The target is the bacterial small ribosomal subunit protein uS9.

Target sequence: MYNEKEYFYGTGRRKSSVARVRVYKGTGKITINERDIDDYFGLGTLKFIVRQPLELLGLTEQFDIICRVNGGGVSGQAGAIRHGLSRALIQYDEKLRPELKKAGFLTRDPRMKERKKPGLKGARRAPQFSKR

Starting nanobody, numbered sequentially along the chain: EVQLVESGGGLVQAGGSLRLFCAASGFTSSIYRMAWLRQAPGKRREWVAMIFSSGTIIYADSVKDRFTISRDNAKNTVSLQMNSLKPEDTAIYFCAALTPVPGSQFRYRRHWGQGTQVTVSS

Modelled complex:
Amino acid sequence: MYNEKEYFYGTGRRKSSVARVRVYKGTGKITINERDIDDYFGLGTLKFIVRQPLELLGLTEQFDIICRVNGGGVSGQAGAIRHGLSRALIQYDEKLRPELKKAGFLTRDPRMKERKKPGLKGARRAPQFSKR
Amino acid sequence: EVQLVESGGGLVQAGGSLRLFCAASGFTSSIYRMAWLRQAPGKRREWVAMIFSSGTIIYADSVKDRFTISRDNAKNTVSLQMNSLKPEDTAIYFCAALTPVPGSQFRYRRHWGQGTQVTVSS
Repeated sequence: MYNEKEYFYGTGRRKSSVARVRVYKGTGKITINERDIDDYFGLGTLKFIVRQPLELLGLTEQFDIICRVNGGGVSGQAGAIRHGLSRALIQYDEKLRPELKKAGFLTRDPRMKERKKPGLKGARRAPQFSKR
Repeated sequence: EVQLVESGGGLVQAGGSLRLFCAASGFTSSIYRMAWLRQAPGKRREWVAMIFSSGTIIYADSVKDRFTISRDNAKNTVSLQMNSLKPEDTAIYFCAALTPVPGSQFRYRRHWGQGTQVTVSS
């Protein structure tokens, strides 16, 4: 179905969840780990979170989304997918970045953006990776 | 109450130009995004051009470099300049607007005009 179609790709992270998101031109179908979004997420709020980037941009019926997500709980997974979807949409059209950034969909952890990284030396010597 | 009214459609020869207009009235909340979509006979409705309240503009690949969307914020109007028209551009063109849903920062209500016919003859 999607073998020869071009797609736009983004990875997303939230807590311990990681999502790999592909965006194809399509009709609005969202598939997560080979399951329809309505089957994968039981809670409407999680489905809403995943759909937010497309709803914000008014592009819900224009793309099919295929993603794989692992790790974390369902809330973290929904956030990871939203993050990855937003990054994939920027690959489709960089002009979408201001709208997605303003909505906060490009930030996996706001505290990470705030922290100055002296970071090159610390990263080389980081003996453990705690998130605070 | 809320209305979107398209105008400027008609019949034009291939290679010609048309300018569509969309007037928005009756809106009490800000309009986040205005867009043009089109639907040809037997085909799904497809987006053509969008303009966000920030000034961000995006175009569908099929019309890029031929169509230009513009917005007059003072008059709540949007227009679509269509140049180098092709028979494949024949469709009903719809104006659409997104307004915020109260109580949700990222949920929008969509509003449609009735559409205006554009026919491009070969």

All structures here are modeled, so every effect on binding is a prediction and not a measurement.

## Variant 1: position 50

The first substitution is M to Y at position 50, in the binder's CDR2, where the methionine rests against target L59. The variant ranks lower than the starting design, so M50 stays. It has no reliable modeled placement on the target, which leaves its contacts unknown. Possibly a rigid ring cannot fit where the flexible methionine does.

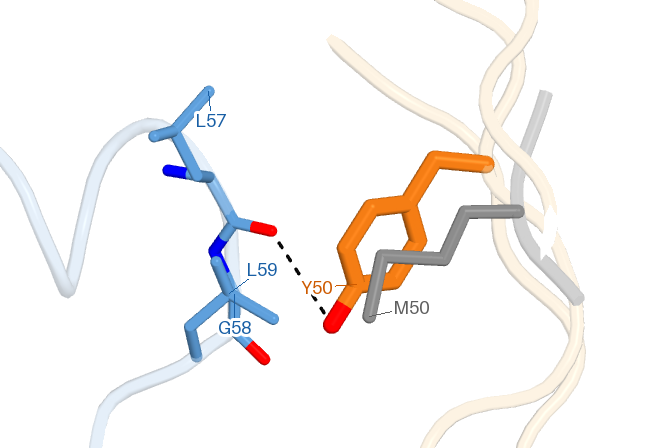
M to Y at position 50 near target L57, G58 and L59, with the old side chain in gray, the new one in orange and target residues in blue. The close-ups each come from a single predicted structure, whose polar contacts are dashed; the text counts only contacts that most of the models share.

## Variant 2: position 32

In CDR1, binder Y32 touches target L56 and hydrogen-bonds to target E99. Changing Y to N at position 32 leaves the ranking about the same, and the tyrosine is kept. The asparagine makes no lasting contact, while binder R33 shifts a hydrogen bond from the backbone of target L57 to that of L56. The tyrosine's contacts appear to add little.

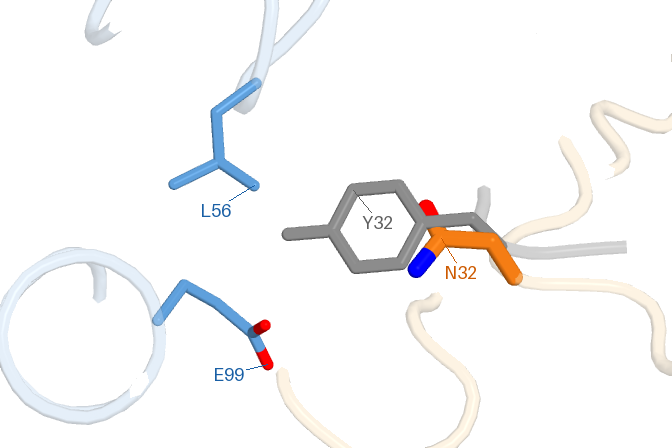
Y to N at position 32, with target L56 and E99.

## Variant 3: position 58

Next is I to D at position 58, a CDR2 site that lies against K95 and L96 on a target helix. This variant comes out far behind the start in the prediction and is dropped. No dependable bound arrangement emerges, but a likely cost is placing a charged group, which prefers water, against a nonpolar leucine.

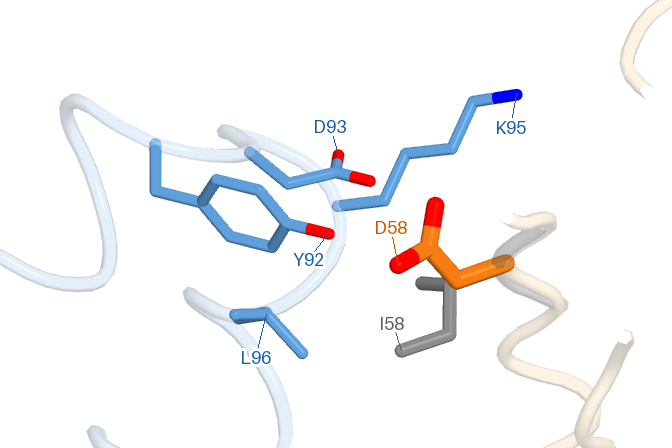
I to D at position 58, overlaid on the earlier design's pose, with target Y92, D93, K95 and L96.

## Variant 4: position 108

Binder Y108, in CDR3, leans on target L56, and substituting Y to F at position 108 removes only its hydroxyl. The change is computed to be favorable, making this the best design so far. The phenylalanine keeps the L56 contact and also meets target E55. Without a polar group to accommodate, the ring may settle more easily against this helix.

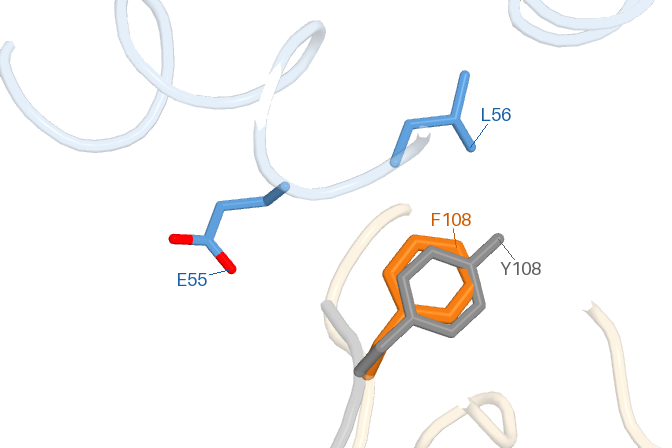
Y to F at position 108, beside target E55 and L56.

## Variant 5: position 108

F to I at position 108 replaces the ring that now touches target E55 and L56 with a branched aliphatic side chain. The variant ranks lower than the best design so far, and F108 remains. Isoleucine reaches L56 but not E55, suggesting that a flat ring covers this surface better.

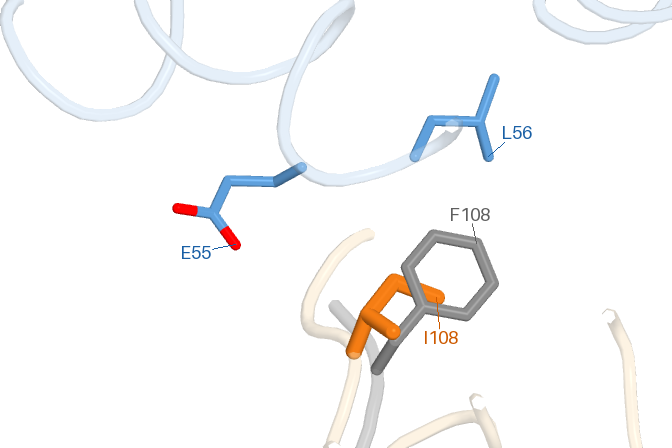
F to I at position 108, beside target E55 and L56.

## Variant 6: position 32

Y to P at position 32 removes the CDR1 tyrosine that contacts target L56 and E99. The prediction is essentially unchanged, and the substitution is not carried forward. Like asparagine, proline has no persistent contact with the target. That two such different replacements are tolerated suggests this side chain is dispensable despite its hydrogen bond.

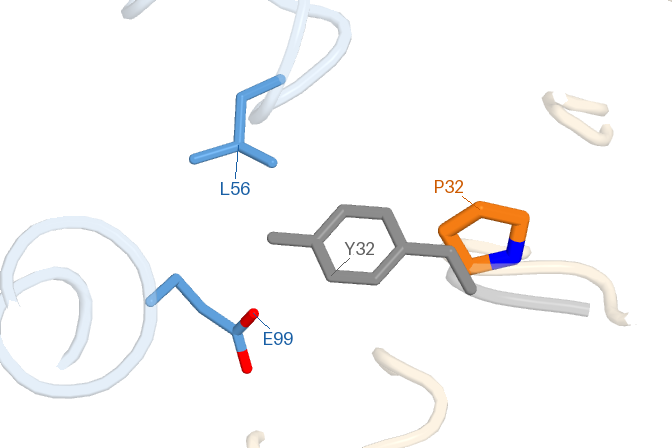
Y to P at position 32, with target L56 and E99.

## Variant 7: position 58

In the best design so far, binder I58 sits against target L96. Changing I to Y at position 58 is computed to be strongly unfavorable, so the isoleucine stays. The variant cannot be placed on the target with confidence. One plausible reading is that the space beside L96 is too small for an aromatic ring.

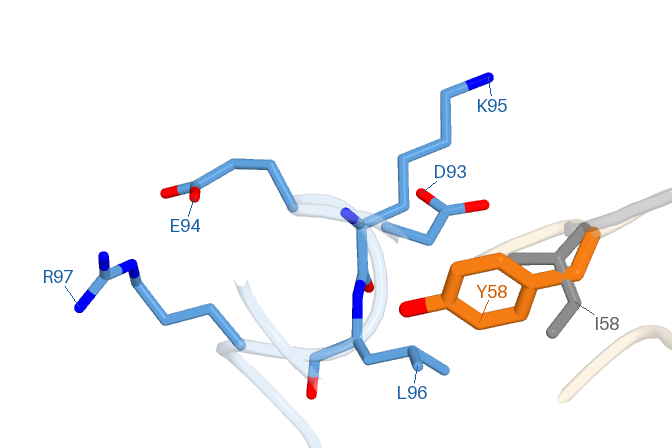
I to Y at position 58, overlaid on the earlier design's pose, with target residues D93 through R97.

## Variant 8: position 108

With F to L at position 108, another aliphatic residue takes the place of the ring against target E55 and L56. It comes out behind in the prediction, and F108 is retained. Leucine touches only L56, and nearby binder F106 loses its contacts with target Q52, A103 and F105. The ring at 108 may therefore help position the CDR3 loop as well as cover the helix.

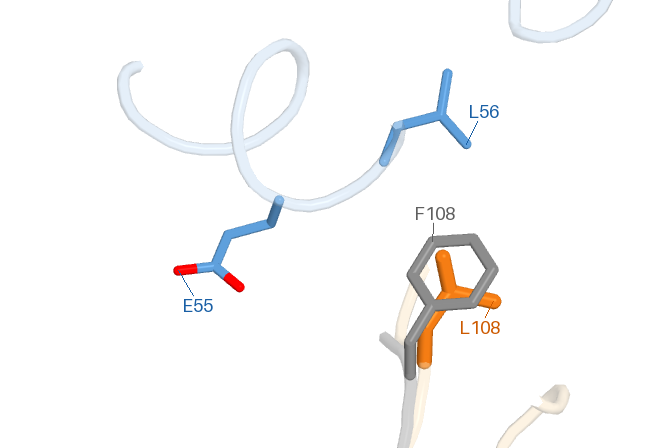
F to L at position 108, beside target E55 and L56.

## Variant 9: position 33

Binder R33, in CDR1, hydrogen-bonds to the backbone of target L57 and G58. The variant with R to Q at position 33 ranks higher and becomes the best design so far, carrying both Q33 and F108.

Glutamine keeps the bond to L57, while binder R110 in CDR3 now bonds to the backbone of G58. Backbone hydrogen bonds do not require a charged partner, and the shorter, neutral glutamine may let R110 approach with less crowding or repulsion.

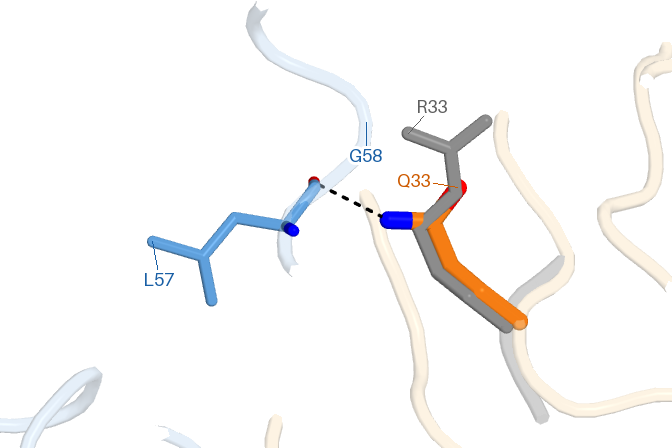
R to Q at position 33, with target L57 and G58.

## Variant 10: position 106

F to Y at position 106 adds a hydroxyl to a CDR3 ring that nestles against target Q52, A103 and F105. The variant ranks about level with the best design so far, which keeps F106. Tyrosine holds on to A103 and F105 but not Q52. The shared ring probably supplies most of what matters here.

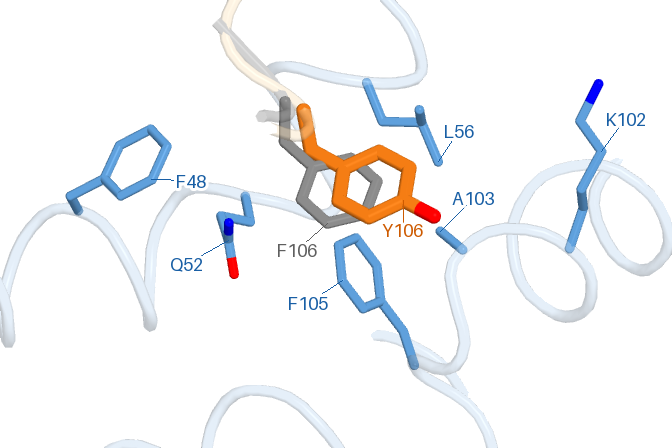
F to Y at position 106, among target F48, Q52, L56, K102, A103 and F105.

## Variant 11: position 58

I to W at position 58 puts the largest side chain where isoleucine meets target L96. The result ranks far lower and is set aside.

Tryptophan contacts target L59 and Y92 instead and hydrogen-bonds to Y92. Meanwhile, binder framework residue W47 loses its packing against Y92 and its backbone hydrogen bond to target Q62. The bulky ring seems to make its new contacts at the expense of a neighbor's.

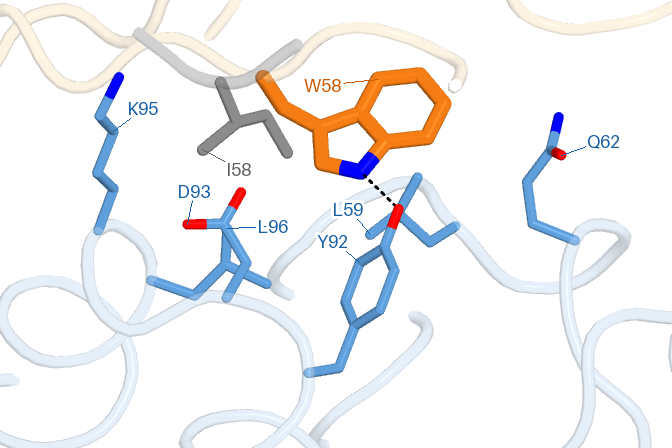
I to W at position 58, among target L59, Q62, Y92, D93, K95 and L96.

## Variant 12: position 107

In CDR3, binder R107 lies against target F48. Substituting R to W at position 107 puts the variant far behind in the prediction, so the arginine stays. Tryptophan still touches F48, but binder F106 loses target Q52, and binder R110 loses its hydrogen bond to target G58. Fitting a broad, rigid ring here may shift the surrounding loop.

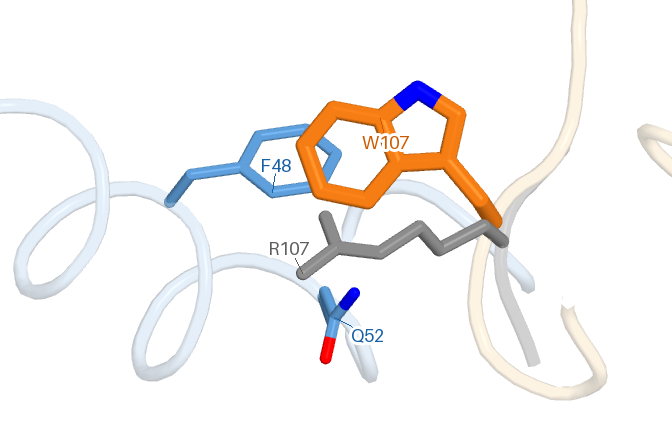
R to W at position 107, with the earlier binder overlaid on the new pose, near target F48 and Q52.

## Variant 13: position 58

I to V at position 58 trims one carbon from the side chain touching target L96. This variant comes out ahead in the prediction, and V58 joins Q33 and F108 in the best design so far. Valine contacts both K95 and L96 of the target. Together with the aspartate, tyrosine and tryptophan results, this points to a tight site that suits a small, nonpolar residue.

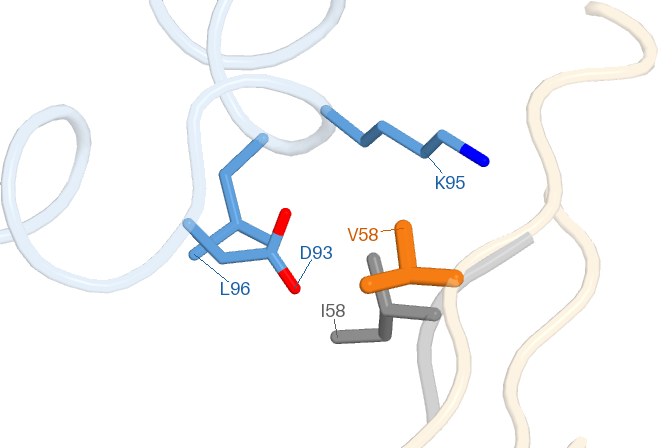
I to V at position 58, with target D93, K95 and L96.

## Variant 14: position 110

Binder R110 touches G58, in a target loop, and hydrogen-bonds to its backbone. R to S at position 110 is computed to be unfavorable by a wide margin and is not adopted. Serine makes no stable target contact, and binder framework residue R44 stops packing against target T27. Although serine can form hydrogen bonds, it is probably too short to span this gap.

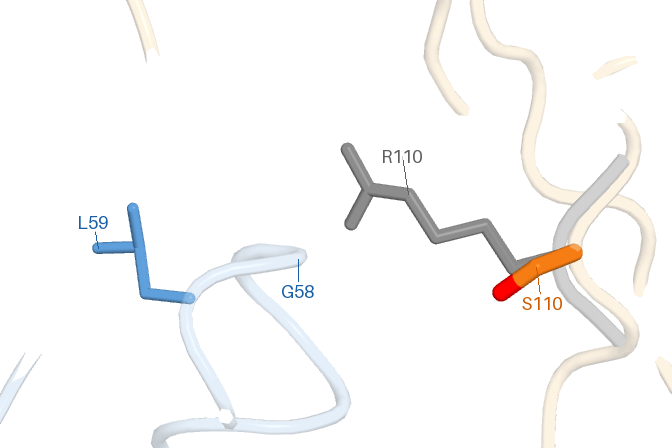
R to S at position 110, near target G58 and L59.

## Variant 15: position 106

F to Y at position 106 is tried again, now with V58 present and the phenylalanine still against target Q52, A103 and F105. Once more the ranking hardly moves, and F106 is kept. Tyrosine retains A103 and F105 and trades Q52 for target L56. The hydroxyl appears to be tolerated without offering an advantage.

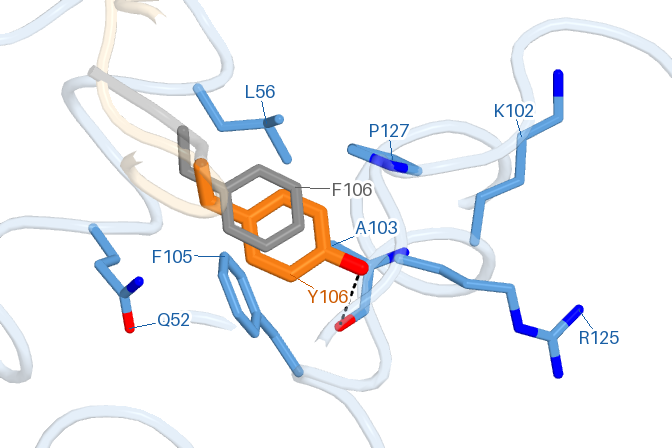
F to Y at position 106, among target Q52, L56, K102, A103, F105, R125 and P127.

## The final design and what the target favors

The best design overall is variant 13, which ranks far higher than the start and has a confidently modeled interface. It combines R to Q at position 33, I to V at position 58 and Y to F at position 108.

Final sequence: EVQLVESGGGLVQAGGSLRLFCAASGFTSSIYQMAWLRQAPGKRREWVAMIFSSGTIVYADSVKDRFTISRDNAKNTVSLQMNSLKPEDTAIYFCAALTPVPGSQFRFRRHWGQGTQVTVSS

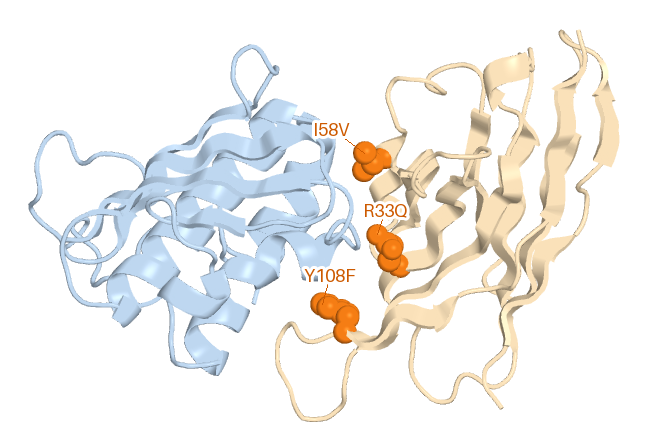
The whole final complex, with the target in pale blue, the binder in pale orange and side chains that differ from the start as orange spheres.

The predictions favor closely fitted nonpolar side chains against the target's helices. At binder position 58, that means a small valine against target K95 and L96. At 108, it means phenylalanine against target L56, ahead of tyrosine, isoleucine or leucine. Position 106 accepts either phenylalanine or tyrosine beside target A103 and F105, while flexible M50 and R107 are preferred to the aromatics tried against target L59 and F48, respectively.

They also favor hydrogen bonds to the target backbone, from glutamine at 33 to L57 and from a long arginine at 110 to G58. Position 32 seems to matter little. Binder R44, R45, W47, F52, S54 and T56 also contact the target, but their preferences are untested.

The changes to avoid, according to the predictions, are negative charge or bulk at 58, large rings at 50 and 107, loss of the ring at 108 and a short side chain at 110.